# Mutations at the interface between a nanobody and rubrerythrin

The nanobody covered a largely helical surface of rubrerythrin from Lutispora, where acidic and polar side chains lay beside a hydrophobic strip, with loop residues from both ends of the chain at one edge. All structures and binding outcomes described here were computed predictions, not measurements.

Target sequence: MNNNPQIEAKNLSILEDQLNYEALAVKKYRQAAQQCTNQELTTICNDAAAKHKAHFDQLLGYLNSHK

Starting nanobody (VHH) sequence: QVQLVESGGGLVQAGDSLRLSCAASGRTISDYSMGWFRQALGKEREFVAVIKRRSGSTYYTDSVKGRFTISRDNAKNTVYLQMNSLKPEDTAVYYCARLILIVDPDGEPTFGYLYWGQGTQVTVSS

Computed backbone of the complex, before any changes:
């Protein structure tokens, strides 16, 4: 299916750790946004969550294209 | 390169216990998240239990919680699945796997980059 080389075990461990870090960051910022009573802060937290989601998606895309 | 060899399967009666072993060669199992999956006849392979690399956090499918325990012995480079209170519904080929464990923002475990062993048959009769 994919012509890319398989990922080395060390790099797979790094990807696993970074994917889980980005996913946790998304979760935390979304929770913070739900708890904020200040609209400006809510916007900041949602923007931060979106940036971490984009990082997560990029890392996941790399993982999936190198199976 | 990791090679995984499962053992410990067999024919048992409902209520019995079995311990499955997964011996890894080539690489240290502590470098990987490891798991057990099973496939019953005519069904898709399903998640049973995983143990996360480094932290050792464990996750189980609902139908085995409280009955099955995943563990690892780094000195023996082996992952175990202790299966207690076995039911006929547990009948399946059990596969050891090396994997990427990702817990999504909703707390759901997801799995990628799976390497499988050959499997070991567990049959639980009534």
């Amino acid at each position: 299916m994919n012509n890319n080389p398989q990922i080395e075990a060390k790099n797979l461990s790094i990807l696993e750790d970074q994917l889980n870090y980005e996913a946790l960051a998304v979760k935390k910022y979304r929770q913070a946004a739900q708890q904020c009573t200040n609209q400006e802060l809510t916007t900041i937290c949602n923007d931060a969550a979106a940036k971490h989601k984009a990082h997560f998606d990029q890392l996941l895309g790399y993982l999936n294209s190198h199976k | 390169q990791v090679q995984l060899v499962e053992s410990g399967g067999g024919l048992v009666q409902a209520g019995d216990s079995l311990r499955l072993s997964c011996a890894a060669s080539g690489r240290t199992i502590s470098d990987y998240s490891m798991g057990w999956f099973r496939q019953a006849l005519g069904k898709e392979r399903e998640f049973v239990a995983v143990i996360k690399r480094r932290s050792g956090s464990t996750y189980y499918t609902d139908s085995v919680k409280g009955r099955f325990t995943i563990s690892r012995d780094n000195a023996k480079n082996t992952v175990y699945l202790q299966m207690n209170s076995l039911k006929p519904e547990d009948t399946a080929v059990y596969y050891c796997a090396r994997l990427i464990l990702i817990v999504d923002p909703d707390g759901e475990p997801t799995f990628g980059y799976l390497y499988w062993g050959q499997g070991t048959q567990v049959t639980v009769s009534s």

Residues were numbered sequentially along each chain, not by an antibody scheme. At the start, the binder's Ser33 in CDR1 hydrogen-bonded to target Glu16, while Arg53 and Arg54 in CDR2 formed salt bridges in the target's Glu16–Asp17 patch. CDR3 supplied backbone hydrogen bonds to target Glu16 and Asn20, along with most of the hydrophobic contact.

## 1. R53Y + P105L

R53Y + P105L was predicted to bind worse than the starting design. The binder's Arg53 had formed salt bridges with target Glu16 and Asp17, and its Pro105 had rested against target Ala23 and Val26. Tyrosine removed a positive charge suited to the acidic patch, but the candidate could not be placed reliably, and neither mutation could be blamed alone.

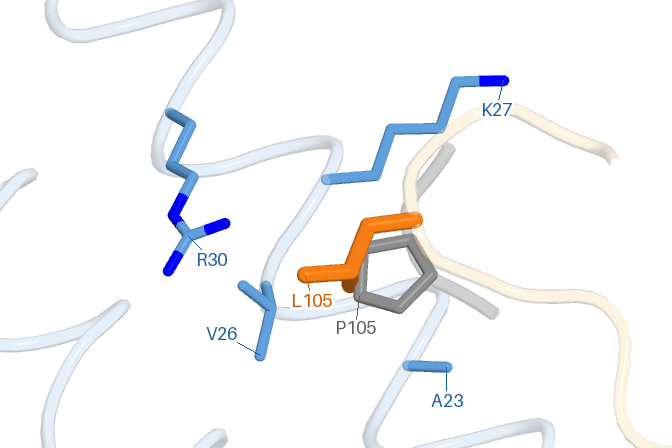
P105L is shown near target Ala23, Val26, Lys27 and Arg30, with the old side chain in gray, the new one in orange and target residues in blue. The close-ups each come from a single predicted structure, whose polar contacts are dashed; the description keeps to bonds found in a majority of the models.

## 2. R53F + R54K

R53F + R54K in CDR2 gave a poorer predicted binder than the start. Both arginines had paired with target Asp17, and Arg53 had also reached target Ser13 and Glu16. Lysine kept a positive charge and phenylalanine did not, so reduced charge complementarity was a plausible cause, although the new contacts were unresolved.

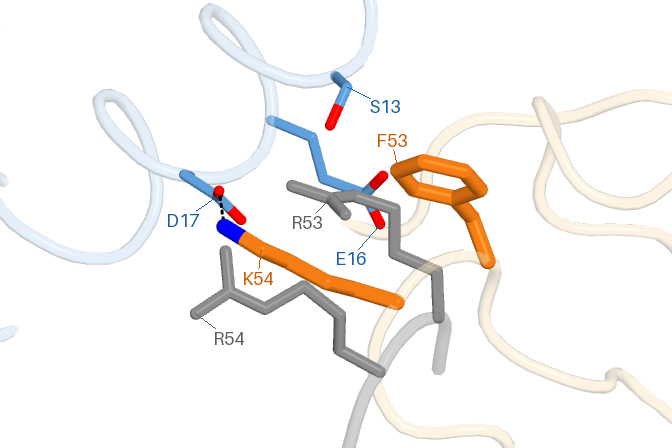
R53F + R54K is shown with target Ser13, Glu16 and Asp17.

## 3. P105G

P105G in CDR3 was predicted to weaken binding greatly. No dependable binding geometry emerged. Glycine had no side chain to replace the proline ring against target Ala23 and Val26, which suggested that this patch needed nonpolar cover. Added loop flexibility may also have contributed.

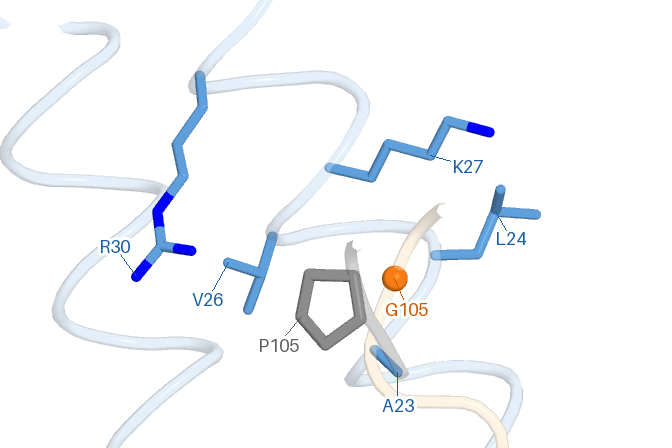
P105G is laid onto the earlier design's pose, near target Ala23, Leu24, Val26, Lys27 and Arg30.

## 4. S57V + I100V

S57V + I100V was predicted to strengthen binding and became the best design so far. Binder position 57 in CDR2 made no lasting contact with either side chain. In CDR3, Val100 kept the isoleucine's contacts with target Leu12 and Glu16 and added Leu63, while the binder's Arg53 settled against Glu16. The smaller branched side chain may have fitted the hydrophobic strip better, but its effect was not isolated.

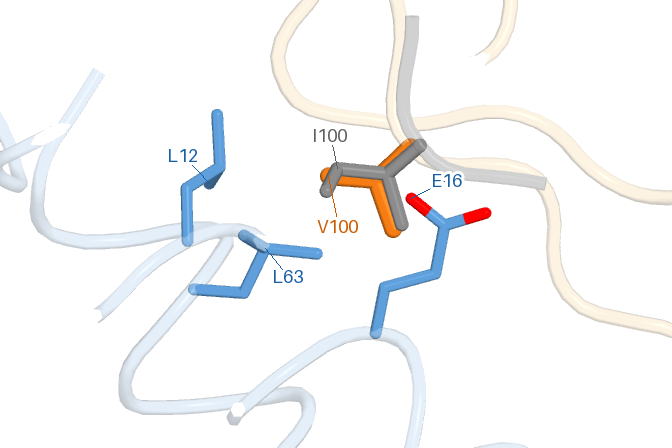
I100V is shown with target Leu12, Glu16 and Leu63.

## 5. V103I + G112Y

V103I + G112Y in CDR3 made a better predicted binder than candidate 4, and both mutations were carried forward. Ile103 preserved the backbone hydrogen bond to target Asn20. Where glycine had made no stable contact, Tyr112 lay against target Leu60 and Leu63.

Elsewhere, the binder's Asp31 lost its hydrogen bond to target Ser13, Arg53 drew away from that serine, and Val100 left target Leu63. Covering the leucines with an aromatic ring may have outweighed these losses, though V103I could also have helped.

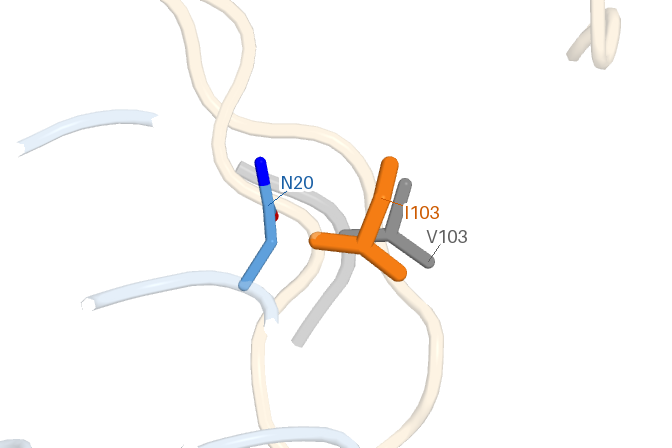
V103I is shown beside target Asn20.

## 6. Y113W

Y113W in CDR3 was predicted to bind worse than candidate 5, the best design so far. Tyr113 had contacted target Gln6, Leu12, Leu63 and Lys67 and hydrogen-bonded to the backbone of Ile7 and His66. Tryptophan spread further, over target Pro5, Ile7 and His66, but formed no hydrogen bonds. Broader contact apparently did not make up for the lost polar anchoring.

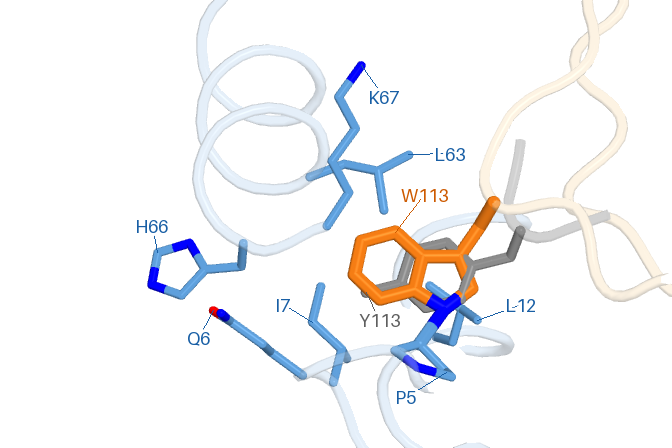
Y113W is shown among target Pro5, Gln6, Ile7, Leu12, Leu63, His66 and Lys67.

## 7. I102M + Y113V

I102M + Y113V produced a far poorer predicted binder. The binder's Ile102 had fitted against target Glu16, Leu19 and Phe56, and its Tyr113 had spanned the target's terminal loops. Methionine was more flexible than isoleucine, and valine lacked tyrosine's reach and hydroxyl. Either could have mattered, but the modelled complex was too uncertain to show new contacts.

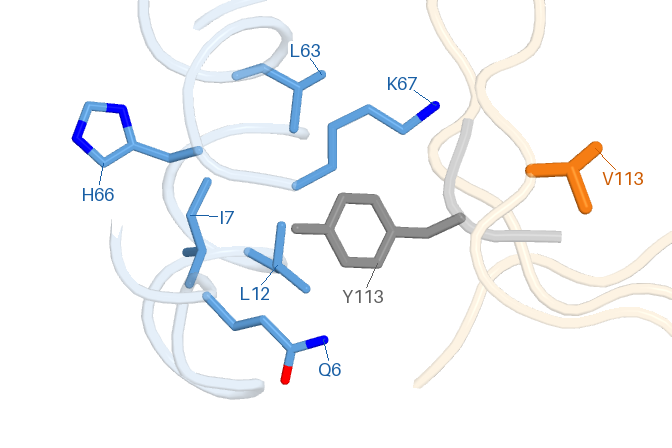
Y113V is shown with target Gln6, Ile7, Leu12, Leu63, His66 and Lys67.

## 8. I102N + D104P

I102N + D104P was predicted to weaken binding sharply. Asparagine put a polar amide where the binder's Ile102 had met hydrophobic target Leu19 and Phe56. The binder's Asp104 had only grazed target Ala23 and Phe56, but proline could have distorted CDR3. With no reliable placement of the candidate, both explanations remained tentative.

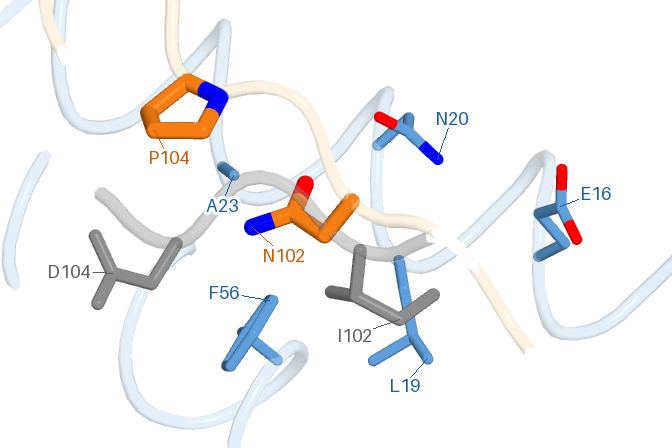
I102N + D104P is shown with target Glu16, Leu19, Asn20, Ala23 and Phe56.

## 9. V100K + Y113T

V100K + Y113T was predicted to bind worse than the best design so far. Lys100 kept contact with target Leu12 and Glu16, adding a salt bridge to Glu16 and a hydrogen bond to Ser13, but Thr113 disengaged from the target. The binder shifted: its Tyr112 traded target Leu60 for Leu12, and its Ser33 lost the bond to Glu16. The new polar contacts apparently did not offset these losses.

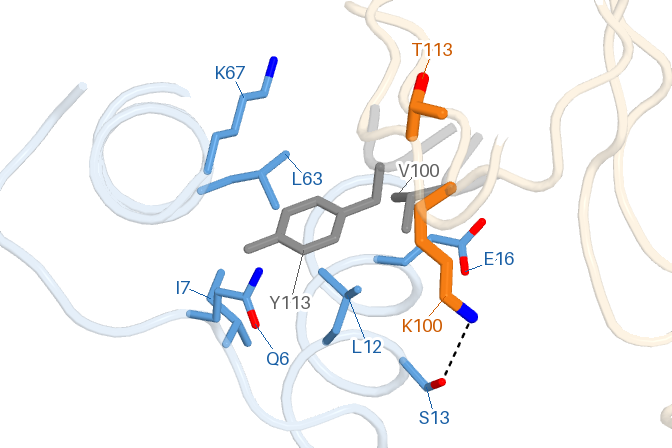
V100K + Y113T is shown with target residues including Leu12, Ser13, Glu16, Leu63 and Lys67.

## 10. K52Q + L101Y

K52Q + L101Y gave a poorer predicted binder. Lys52 in CDR2 had leaned on target Asn20, which glutamine only brushed. Tyr101 kept the backbone hydrogen bonds to target Glu16 and Asn20. The binder's Arg53 regained target Ser13, but its Ile102 left Glu16 and its Tyr113 lost the bond to Ile7. Removing a positive charge near the acidic patch may have contributed.

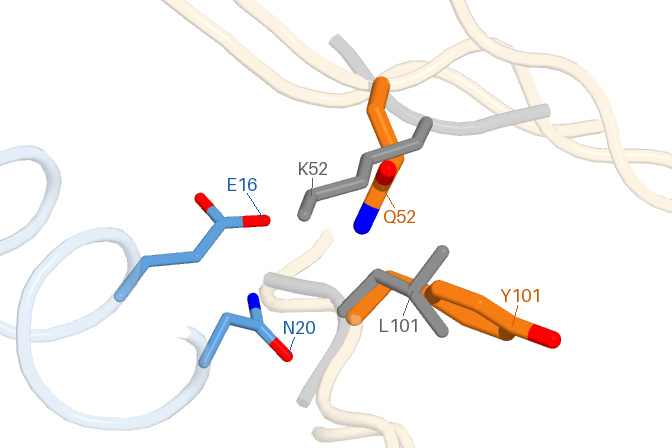
K52Q + L101Y is shown beside target Glu16 and Asn20.

## 11. I102Y + Y113S

I102Y + Y113S was predicted to bind far worse. Tyr102 still met target Leu19 and Phe56 and exchanged Glu16 for Leu60, while the binder's Tyr112 gained a hydrogen bond to target Asn64. Ser113, however, kept none of the former tyrosine's contacts. Serine was probably too short to reach the target's terminal loops, although the added bulk at binder position 102 may also have been costly.

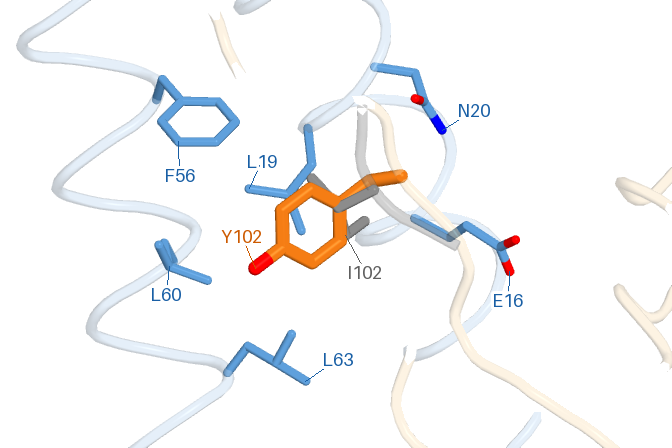
I102Y is shown with target Glu16, Leu19, Asn20, Phe56, Leu60 and Leu63.

## 12. Y112H

Y112H left predicted binding about the same and was not retained. Histidine kept contact with target Leu63 but not Leu60. The binder's Val100 regained target Leu63 and its Arg53 regained Ser13, while its Ile102 left Glu16. A smaller, more polar ring seemed adequate here, perhaps because other residues compensated.

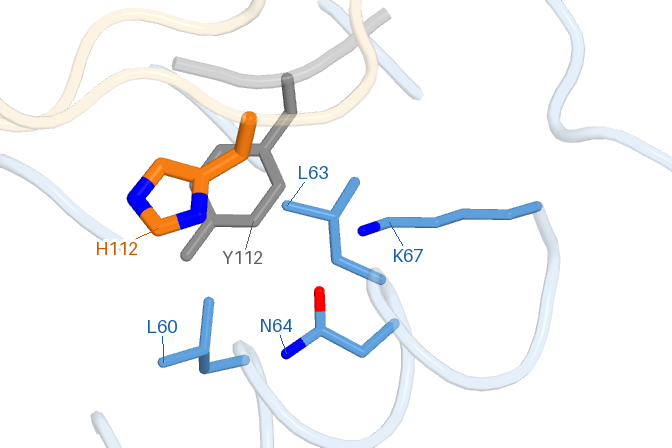
Y112H is shown near target Leu60, Leu63, Asn64 and Lys67.

## 13. L101Y + P105Y

L101Y + P105Y was predicted to bind about as well as candidate 5, which remained the best design so far. Tyr101 preserved the backbone bonds to target Glu16 and Asn20. Tyr105 covered target Ala23, Val26 and Phe56 as proline had, reached Lys53 and hydrogen-bonded to Asp57. Among other adjustments, the binder's Tyr113 lost its contact with target Leu12 and its bond to Ile7. Gains and losses may have cancelled.

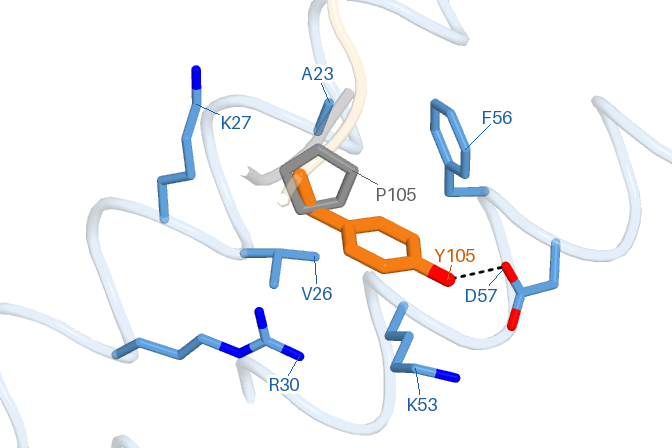
P105Y is shown with target residues including Ala23, Val26, Lys53, Phe56 and Asp57.

## 14. S33F

S33F in CDR1 was predicted to weaken binding greatly. Serine had hydrogen-bonded to target Glu16, whereas phenylalanine found no lasting partner. The binder's Arg53 also lost its contact with Glu16 and its salt bridge to target Asp17. A small hydrogen-bond donor seemed to suit this site, and the bulky ring may have disturbed neighbouring CDR2.

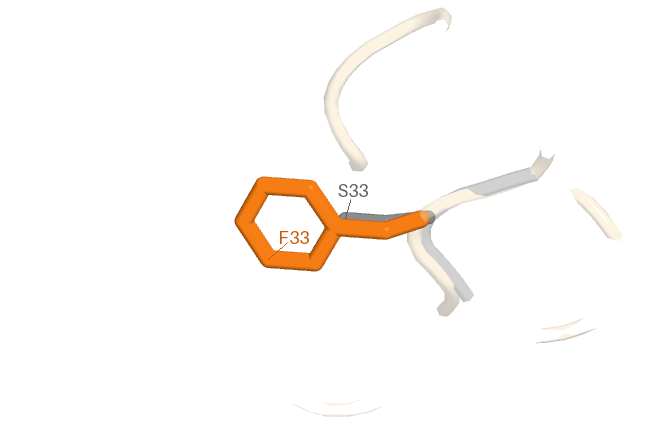
S33F is shown with the old binder laid onto the new pose and no target residue close enough to draw.

## 15. I102M + Y113F

I102M + Y113F made a much poorer predicted binder. Its position on the target was unresolved. Phenylalanine kept the ring of Tyr113 but lacked the hydroxyl for bonding to the target backbone, while methionine replaced the branched side chain against target Leu19 and Phe56. Candidate 7 had also carried I102M, so the loss could not be assigned to the missing hydroxyl alone.

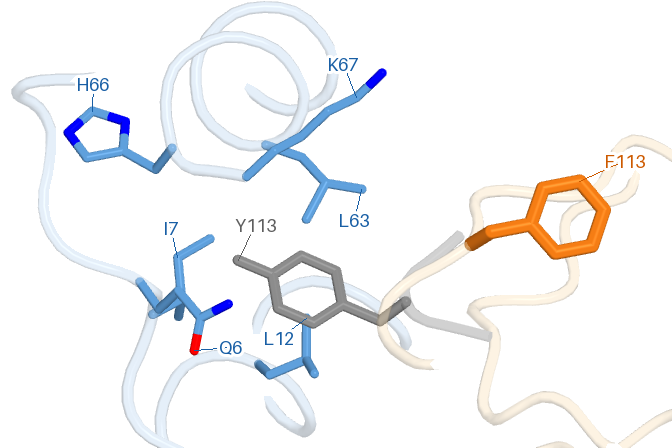
Y113F is shown with target Gln6, Ile7, Leu12, Leu63, His66 and Lys67.

## 16. L99Y + L101S

L99Y + L101S in CDR3 was predicted to bind far worse. Leu99 had only skimmed target Glu16, and tyrosine made no persistent contact, while Ser101 kept the backbone bonds to target Glu16 and Asn20. These direct contacts explained little. The binder's N-terminus gained contact with target Gln6, but its Ser33 and Arg53 lost interactions with Glu16, suggesting that one or both leucines had helped hold the loops in position.

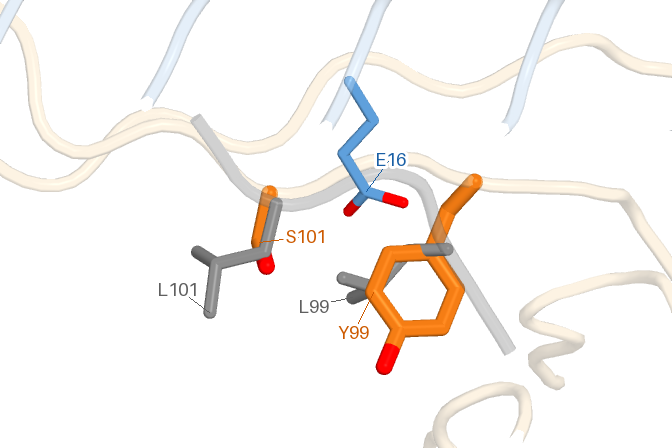
L99Y + L101S is shown beside target Glu16.

## 17. I103L + P105N

I103L + P105N was predicted to weaken binding by a large margin. Leu103 retained the backbone bond to target Asn20. Asn105 contacted target Lys27 and formed a backbone hydrogen bond to it, but gave up proline's contacts with Ala23, Val26 and Phe56. Uncovering this hydrophobic patch was a plausible cause, consistent with P105G, although I103L was not tested separately.

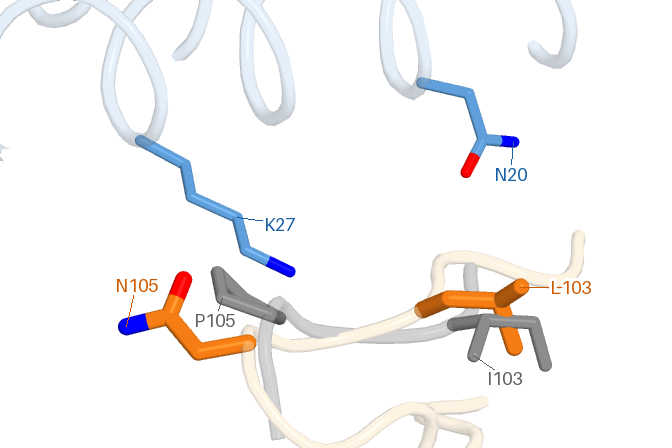
I103L + P105N is shown near target Asn20 and Lys27, with the old binder laid onto the new pose.

## 18. L99R + I102Q

L99R + I102Q gave a far poorer predicted binder. Arginine introduced a charge where the binder's Leu99 had lightly touched target Glu16, and glutamine replaced hydrophobic Ile102 opposite target Leu19 and Phe56. No trustworthy arrangement was obtained. As in candidate 8, a polar side chain may have been mismatched to that surface, but the accompanying mutation clouded the interpretation.

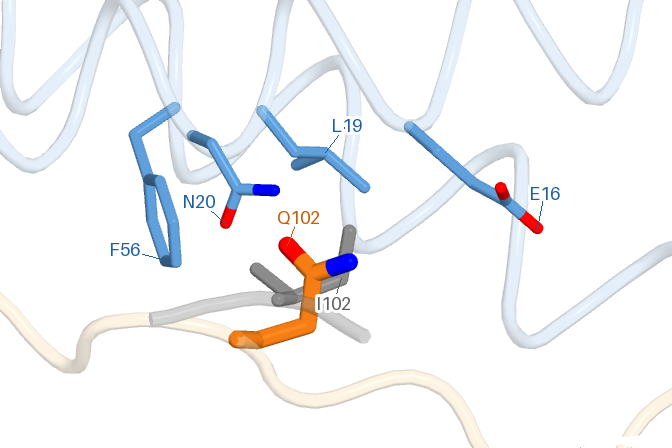
I102Q is shown with target Glu16, Leu19, Asn20 and Phe56.

## 19. Y113R

Y113R was predicted to bind better than candidate 5 and was retained. Arginine gave up tyrosine's contacts with target Gln6, Ile7 and Leu12, stayed against Leu63 and Lys67, and hydrogen-bonded to the backbone of Leu63, His66 and Lys67. Its long side chain and positive guanidinium group probably suited the exposed carbonyls at and just beyond the end of the target's helix.

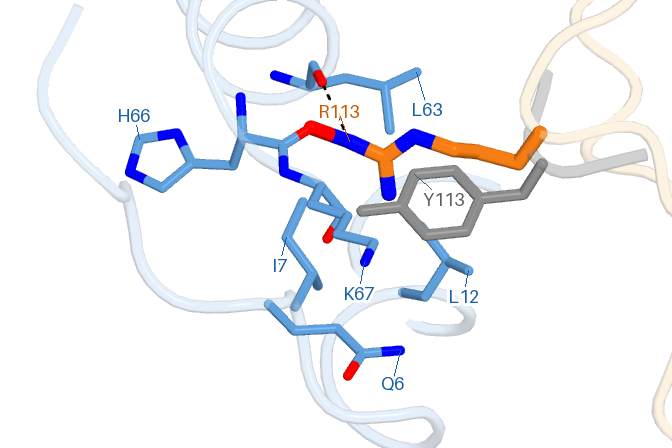
Y113R is shown with target Gln6, Ile7, Leu12, Leu63, His66 and Lys67.

## The final design

Candidate 19 was the best design overall, carrying S57V + I100V + V103I + G112Y + Y113R. It was predicted to bind far better than the start, with moderate confidence in the modelled interface.

Final sequence: QVQLVESGGGLVQAGDSLRLSCAASGRTISDYSMGWFRQALGKEREFVAVIKRRSGVTYYTDSVKGRFTISRDNAKNTVYLQMNSLKPEDTAVYYCARLVLIIDPDGEPTFYRLYWGQGTQVTVSS

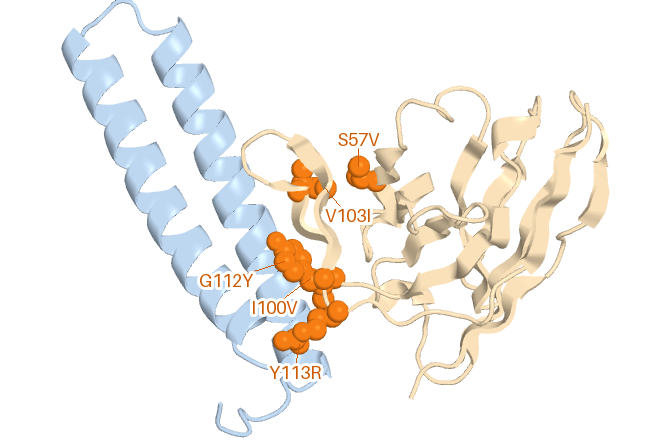
The final complex is shown with the target in pale blue, the binder in pale orange and the side chains that differ from the start as orange spheres.

## What this target wanted from a binder

The predictions favored a CDR3 that covered the hydrophobic strip, with Val100 against target Leu12, Ile102 against Leu19 and Phe56, Pro105 against Ala23 and Val26, and a tyrosine or histidine ring at 112 against Leu63. Binder position 113 appeared to need a long side chain that could hydrogen-bond to the target's C-terminal backbone, with arginine ahead of tyrosine and tyrosine ahead of tryptophan.

On the polar side, the favored designs kept the binder's small Ser33 and positive Lys52 and Arg53 facing target Glu16, Asp17 and Asn20. Binder Leu101 and Ile103 bonded to this region through their backbones.

The predictions most clearly disfavored phenylalanine at binder position 33 and glycine at 105. Replacing Ile102, putting an aromatic residue at 53 or shortening the side chain at 113 always accompanied poorer predicted binding as well, although those mutations were tested only alongside others.